# Mutating a nanobody against an Actinophytocola anti-anti-sigma factor

The target is an anti-anti-sigma factor from Actinophytocola.

Target sequence: MSRNTRRAVVRRESAHQHFSVLQIHERDDLEKIHPIGEIDLYTAPMLRDAIADTERRQVPNVLVDMSEVPFLALVGVQVLREANERSTDEHRRLALVAPTHPVRRVLTLTEVTDELEIYVTLPNAMSALTRV

Starting nanobody, numbered sequentially rather than by an antibody scheme: QVQLQESGGGLVQAGGSLRLSCTVSGRPFRNGYLGWFRQAAGKGREFVAAMRWSNGDTYHTDSVKGRFTISKDSAKNTMYLQMNSLKPEDTAVYYCAHGKNYYTARTPDLVDNWGQGTQVTVSS

The predicted pose of the binder on its target:
């Protein structure tokens, strides 16, 4: 089998909720998790499962790209908060891209901005994650 | 809003010891790190040591490992850097720093808060 250098993409879907989570291998040491759709009580477990998969594989750097999340409920905030605590405990790095105002507002109001590494743009997040 | 104030710098002979203090006002981030950087004349700020504030886990750069010890007194909201077996190469301004995680607290451009610095001078 020919080995190629394309990034691997894993997709989790829920047709009932019009929601999906893409997992993209950006580098050997970095995976991007890209939820698409609203994060609420019914969809938050899919985000949790994607993050848990990166934890089982010991991925050192995980970036959650929230650019296609129009709504983030408190249950989704809690998923991110708990994931950040696990990453800190294991010396893995977790960061967010939150370019939309509704998502940033929820993260600010819940004080997640004091706990999580958050960037407004994907290029800035990628730049920060390449610095050690 | 975290503010950091260093103290304990000064002049010391090679082979001597100093203890630096960093007093923290405000509340460190829940999973935050406090650390020490140093800047020798004409050089950039380099990472020396860091501690996860909540549990006290510590990390040191190789050049100071075994000679410098980072610790805290939670009741006084103070972090310390005990520097033993000092060498002239340790001469620098030492800065206390605060970051959200292990990586940002070790990267000068990503540090969230800095102290004002304290001079350490080691003479031969």

All structures and binding effects here are computed, and none has been measured in a laboratory.

## Trial 1: R52Y/S54K/Y103W

Introducing R52Y/S54K/Y103W gives a predicted improvement in binding. In CDR2, Y52 keeps the arginine's packing against target T88 and replaces its salt bridge to target D89 with a hydrogen bond. Binder S54 has no stable partner, whereas K54 forms salt bridges with E85 and D89 on a target helix.

In CDR3, W103 gives up the tyrosine's hydrogen bond to the backbone of target H91, but its larger ring covers target R92 and V132 as well as H91 and R93. Binder K100 gains a hydrogen bond to the backbone of target T113 and contact with target E115, while binder F29 leaves target D114. Charge pairing and broader packing may both help, though their shares cannot be separated. This variant becomes the parent.

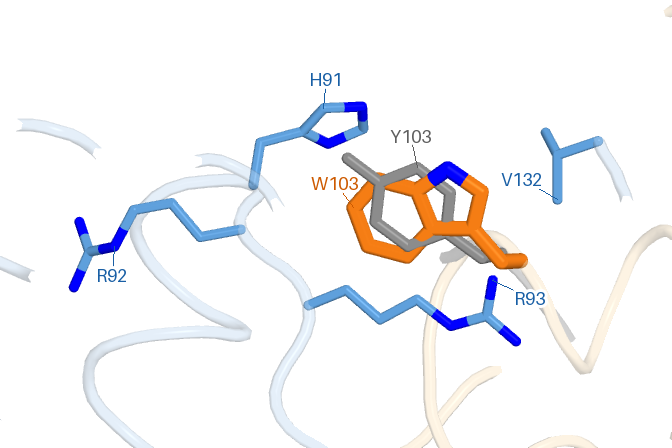
Y103W beside target H91, R92, R93 and V132, with the old side chain in gray, the new one in orange and target residues in blue. Dashes in these pictures mark polar contacts in a single prediction; the text goes by what most predictions agree on, which may be fewer bonds.

## Trial 2: N101L

The computed verdict on N101L is strongly detrimental. In the parent, N101 of CDR3 hydrogen-bonds to target E117; with leucine there, no reliable bound arrangement emerges. Leucine is similar in size but its side chain cannot donate a hydrogen bond, so it probably leaves the carboxylate without a polar partner. The parent stays.

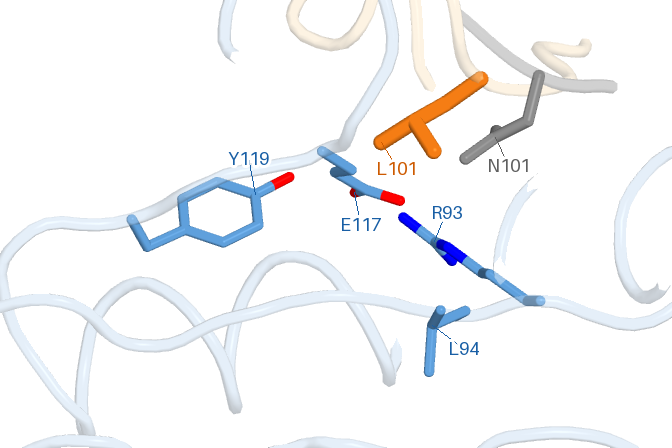
N101L laid onto the parent's pose, near target R93, L94, E117 and Y119.

## Trial 3: Y102H/W103H/D109E

Y102H/W103H/D109E, placed in the parent, shifts predicted binding unfavorably. In CDR3, H102 only grazes target H91, where the tyrosine rests against it. Binder H103 keeps target R93 and V132 but loses H91 and R92. Binder E109 has the charge of aspartate, yet fails to keep the salt bridge to target R131. Smaller rings and a longer acid may each fit less well. None is kept.

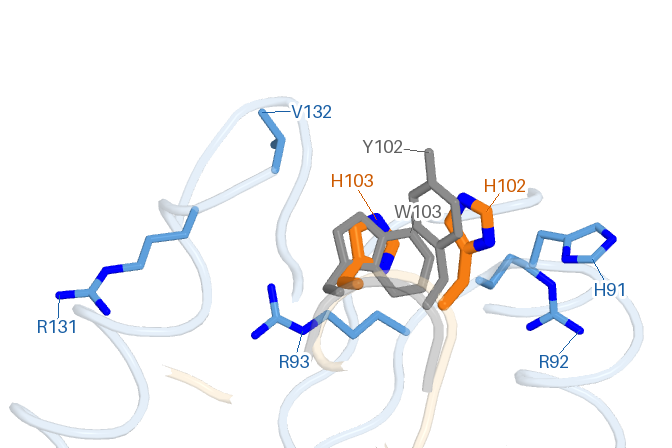
W103H and Y102H with target H91, R92, R93, R131 and V132.

## Trial 4: R30Y/Y102R/L110F

The predicted affinity of R30Y/Y102R/L110F trails the parent's by a wide margin. The variant cannot be placed on the target with confidence, so only the old contacts offer clues. R30Y removes a CDR1 salt bridge to target E115, although it also removes a like charge near target R81. In CDR3, Y102R takes away the ring lying against target H91, and L110F adds bulk at target A128. Any of these could be responsible, and the parent is retained.

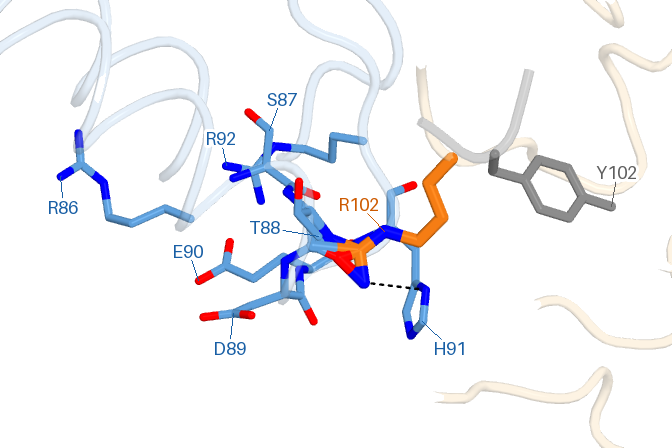
Y102R beside the target stretch from R86 to R92.

## Trial 5: R27N/Y59T/T107A

Carrying R27N/Y59T/T107A, the binder is expected to attach about as firmly as the parent. In CDR1, N27 loses the arginine's salt bridges to target E111 and D114. In CDR2, T59 no longer reaches target H91, and in CDR3, A107 only brushes target R131, much as threonine does. The lost contacts seem dispensable, perhaps because water competes well for exposed charges. The parent is unchanged.

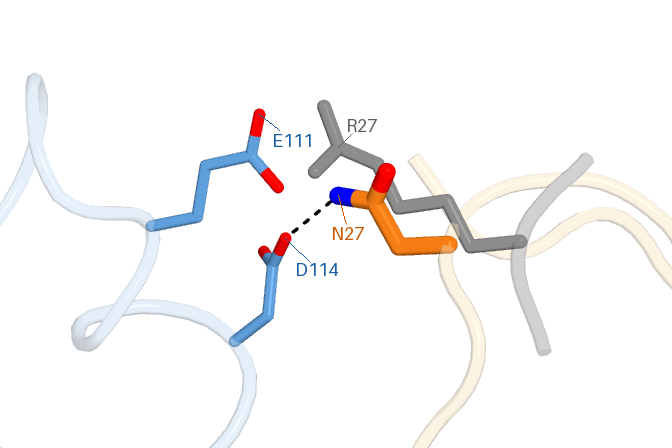
R27N with target E111 and D114.

## Trial 6: Y102V/W103F/D109V

Introducing Y102V/W103F/D109V brings a steep decline in predicted binding, and no dependable complex is found. The mutations remove the ring against target H91, shrink the ring spanning target H91 to R93 and V132, and delete the acid paired with target R131. Losing so much CDR3 packing and charge complementarity together is a plausible cause. The variant is dropped.

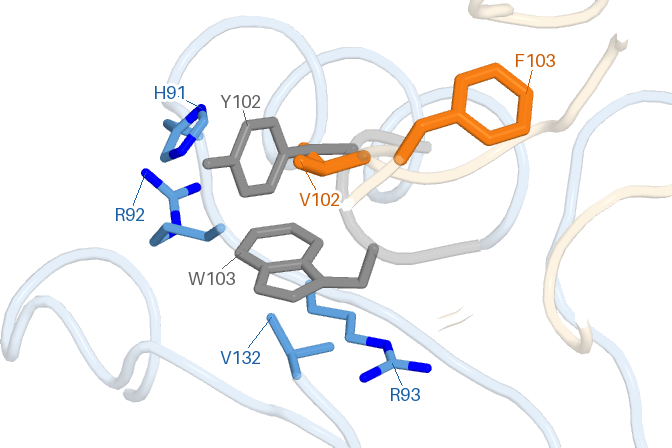
W103F and Y102V laid onto the parent's pose, with target H91, R92, R93 and V132.

## Trial 7: N31Y/Y33W/L110F

For N31Y/Y33W/L110F, the predicted verdict is heavily detrimental. In the parent's CDR1, N31 lightly touches target E85 and E115, and Y33 skims target T88 and H91, while L110 of CDR3 sits against target A128. Every replacement is larger, which suggests crowding, but the variant's placement is too uncertain to show it. The parent stands.

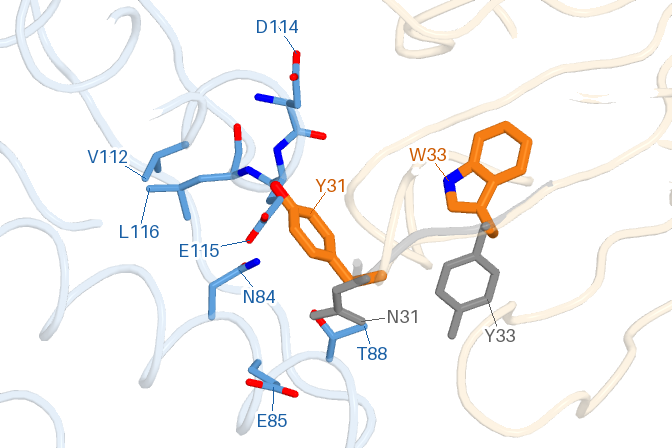
N31Y and Y33W laid onto the parent's pose, near target residues including E85, T88, D114 and E115.

## Trial 8: W103L

Placed in the parent, W103L shifts modelled binding sharply for the worse and leaves no trustworthy binding mode. This single mutation isolates position 103. Tryptophan offers a broad, flat face to target H91, R92, R93 and V132, and such rings generally suit histidine and arginine neighbors. Leucine is hydrophobic too, so ring shape and area appear to be what matters. W103 stays.

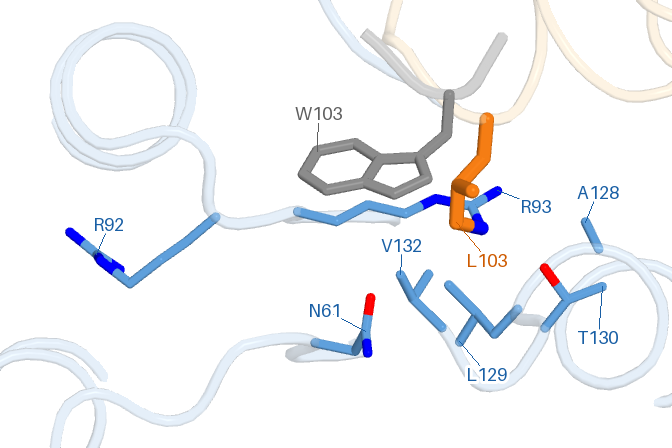
W103L with target residues including R92, R93, A128 and V132.

## Trial 9: Y33F

The predicted affinity conferred by Y33F exceeds the parent's. In CDR1, Y33 makes only glancing contact with target T88 and H91, whereas F33 settles against T88. Removing the hydroxyl probably lets the ring meet the threonine without the cost of burying a polar group. Y33F joins the parent.

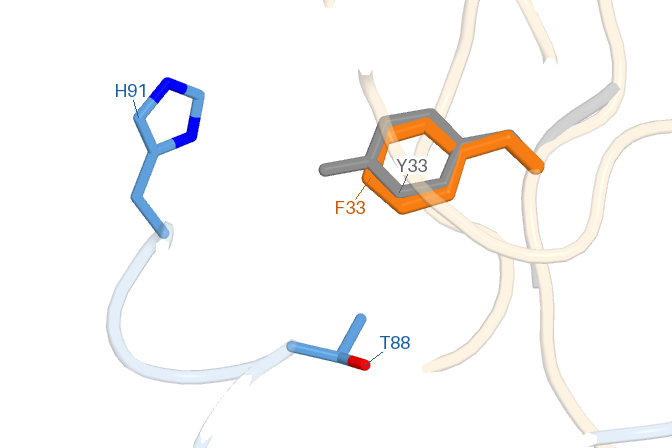
Y33F with target T88 and H91.

## Trial 10: P28I/A105V/T107N

With P28I/A105V/T107N, the binder is predicted to hold on with roughly equal firmness. Positions 28 in CDR1 and 105 in CDR3 have no lasting target contact before or after, and N107 loses a faint touch on target R131.

Elsewhere, binder F29 gains packing against target D114 and E115. The salt bridges from binder R27 to target D114 and from binder D109 to target R131 disappear, as does W103's contact with target V132. These changes may offset each other. The mutations are not carried forward.

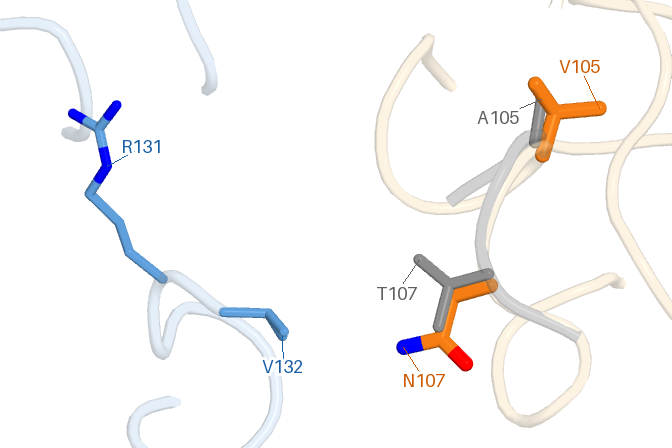
T107N and A105V with target R131 and V132.

## Trial 11: P28I/Y59M/T107N

Introducing P28I/Y59M/T107N produces a large fall in predicted binding, with no convincing bound structure. In the parent, P28 has no steady partner, Y59 only skims target H91, and T107 only skims target R131. Such marginal contacts do not explain the result. The parent stays.

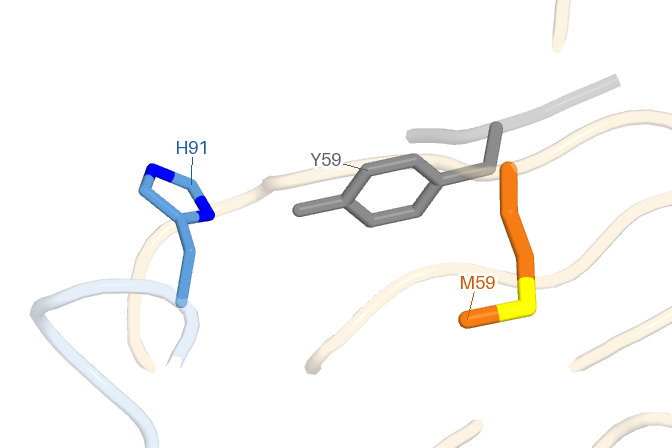
Y59M beside target H91.

## Trial 12: P28I/T107N/V111A

The computed verdict on P28I/T107N/V111A is essentially inconsequential. Binder positions 28 and 111 form no persistent target contact with either side chain, and N107 loses the threonine's light touch on target R131. Binder Y102 gains a hydrogen bond to target H91 while binder D109 loses its salt bridge to target R131, possibly an even trade. The parent is retained.

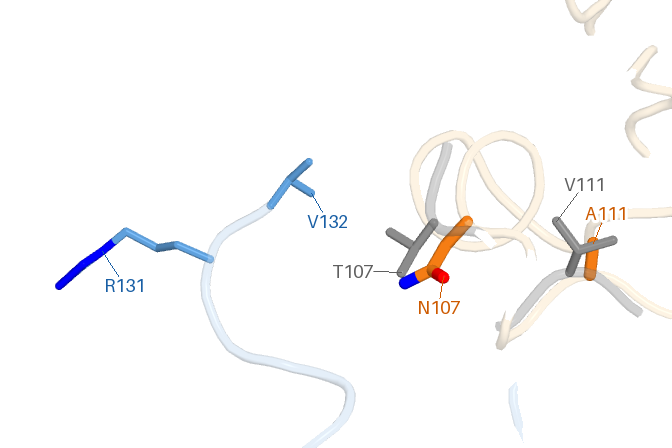
T107N and V111A with target R131 and V132.

## Trial 13: Y52R/Y102W/W103Y

Y52R/Y102W/W103Y, placed in the parent, moves predicted binding in an unfavorable direction. Binder positions 52 and 103 return to their starting residues. R52 forms salt bridges with target E85 and D89, but binder K54 loses its hold on D89, so the positive side chains may be competing.

Binder Y103 regains its hydrogen bond to the backbone of target H91 but lacks the tryptophan's packing against target H91 and R92. Binder W102 meets H91 just as tyrosine does, and binder R27 loses a salt bridge to target E111. No mutation can be singled out, and none is kept.

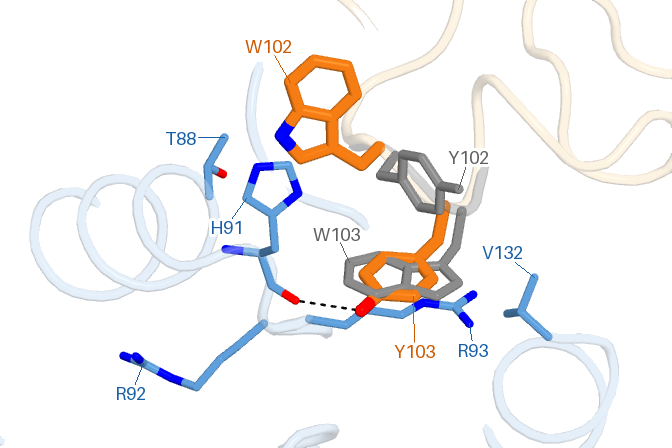
W103Y and Y102W with target T88, H91, R92, R93 and V132.

## Trial 14: Y59M/T107N/V111A

The modelled affinity of Y59M/T107N/V111A surpasses the parent's. The mutated residues do little directly: M59 loses a marginal contact with target H91, N107 still only brushes target R131, and A111 in CDR3 has no regular partner. The gains lie elsewhere in CDR3, where H98 hydrogen-bonds to the backbone of target D114 and Y102 reaches target T88.

The loop may be seated slightly differently. Context evidently matters, since Y59M/T107N fares far worse alongside P28I in trial 11, and T107N/V111A changes little alongside P28I in trial 12. The whole set is carried forward.

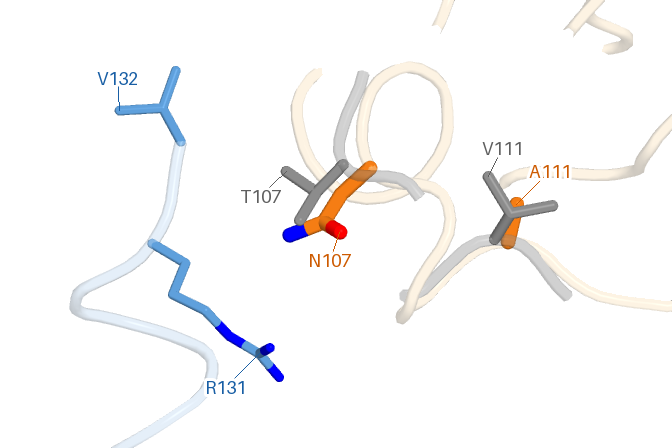
T107N and V111A beside target R131 and V132.

## Trial 15: Y52F/H98R/L110F

Carrying Y52F/H98R/L110F, the binder is expected to attach far less firmly, and its position on the target becomes uncertain. Y52F removes the hydroxyl that bonds to target D89. H98R puts a long, charged side chain where histidine fits against target D114, and L110F enlarges the residue at target A128. Every variant containing L110F fares much worse, although it is never tested alone. The parent stands.

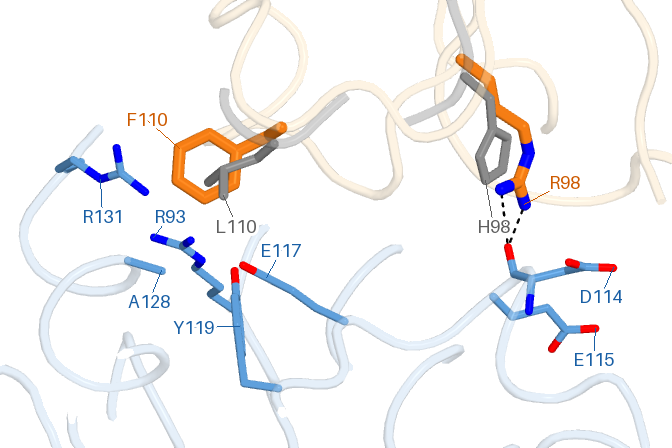
L110F and H98R with target residues including D114, E117, Y119, A128 and R131.

## Trial 16: R27G/Y102R/T104I

Introducing R27G/Y102R/T104I gives a severe decline in predicted binding, with no well-defined complex. R27G removes the salt bridge to target D114 and may loosen CDR1. Y102R replaces the ring lying on target T88 and H91, and T104I puts a purely nonpolar side chain beside target E117. Since trial 5 tolerates the loss of R27, the CDR3 mutations are the likelier causes. The variant is dropped.

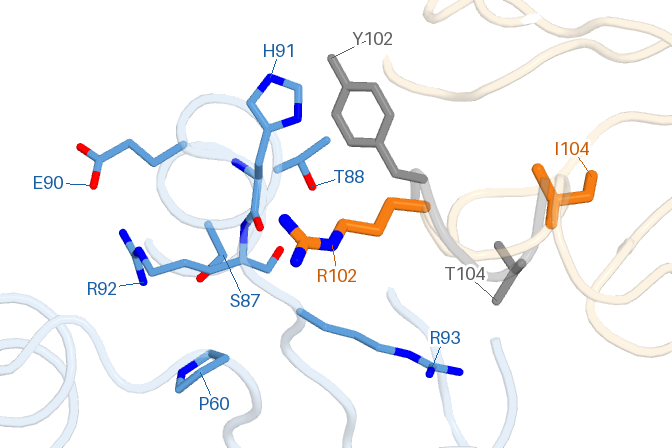
Y102R and T104I laid onto the parent's pose, near target residues including T88, H91, R92 and R93.

## The resulting design

The best design is that of trial 14, which differs from the start by Y33F/R52Y/S54K/Y59M/Y103W/T107N/V111A. Its predicted binding is far better than the starting nanobody's, and its interface is modelled with confidence.

Final sequence: QVQLQESGGGLVQAGGSLRLSCTVSGRPFRNGFLGWFRQAAGKGREFVAAMYWKNGDTMHTDSVKGRFTISKDSAKNTMYLQMNSLKPEDTAVYYCAHGKNYWTARNPDLADNWGQGTQVTVSS

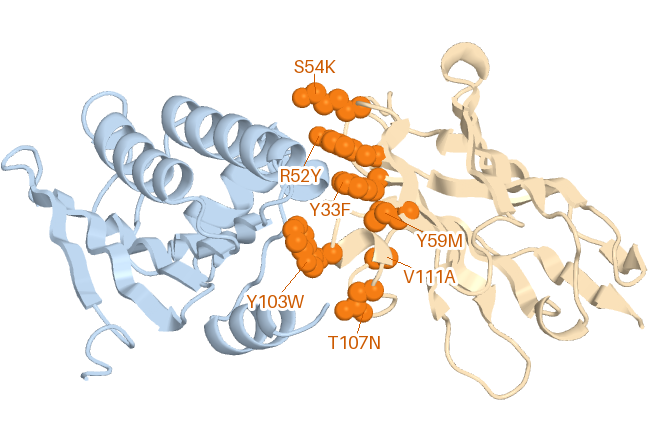
The whole final complex, with the target in pale blue, the binder in pale orange and side chains that differ from the start as orange spheres.

## What this target wants from a binder

The predictions favor aromatic packing around target T88 and H91 to R93, together with polar partners for the target's acids. Single mutations give the clearest evidence: tryptophan over leucine at binder 103, hydrogen-bonding asparagine over leucine at binder 101 opposite target E117, and phenylalanine over tyrosine at binder 33 against target T88.

With support only from combined mutations, they also favor binder Y52 and K54 facing the acidic target helix at E85 and D89, and binder Y102 against target T88 and H91. Binder H98 and K100 bond to the target backbone at D114 and T113. Binder R27, T104, D109 and L110 complete the interface at target D114, E117, R131 and A128, respectively, although the R27 and D109 salt bridges can be lost at little predicted cost.

The predictions argue against leucine at binder 101 or 103 and, less certainly, against smaller rings at 103, nonaromatic residues at 102 and phenylalanine at 110. Peripheral binder positions 59, 107 and 111 are best judged in combination, because their own contacts say little about the outcome.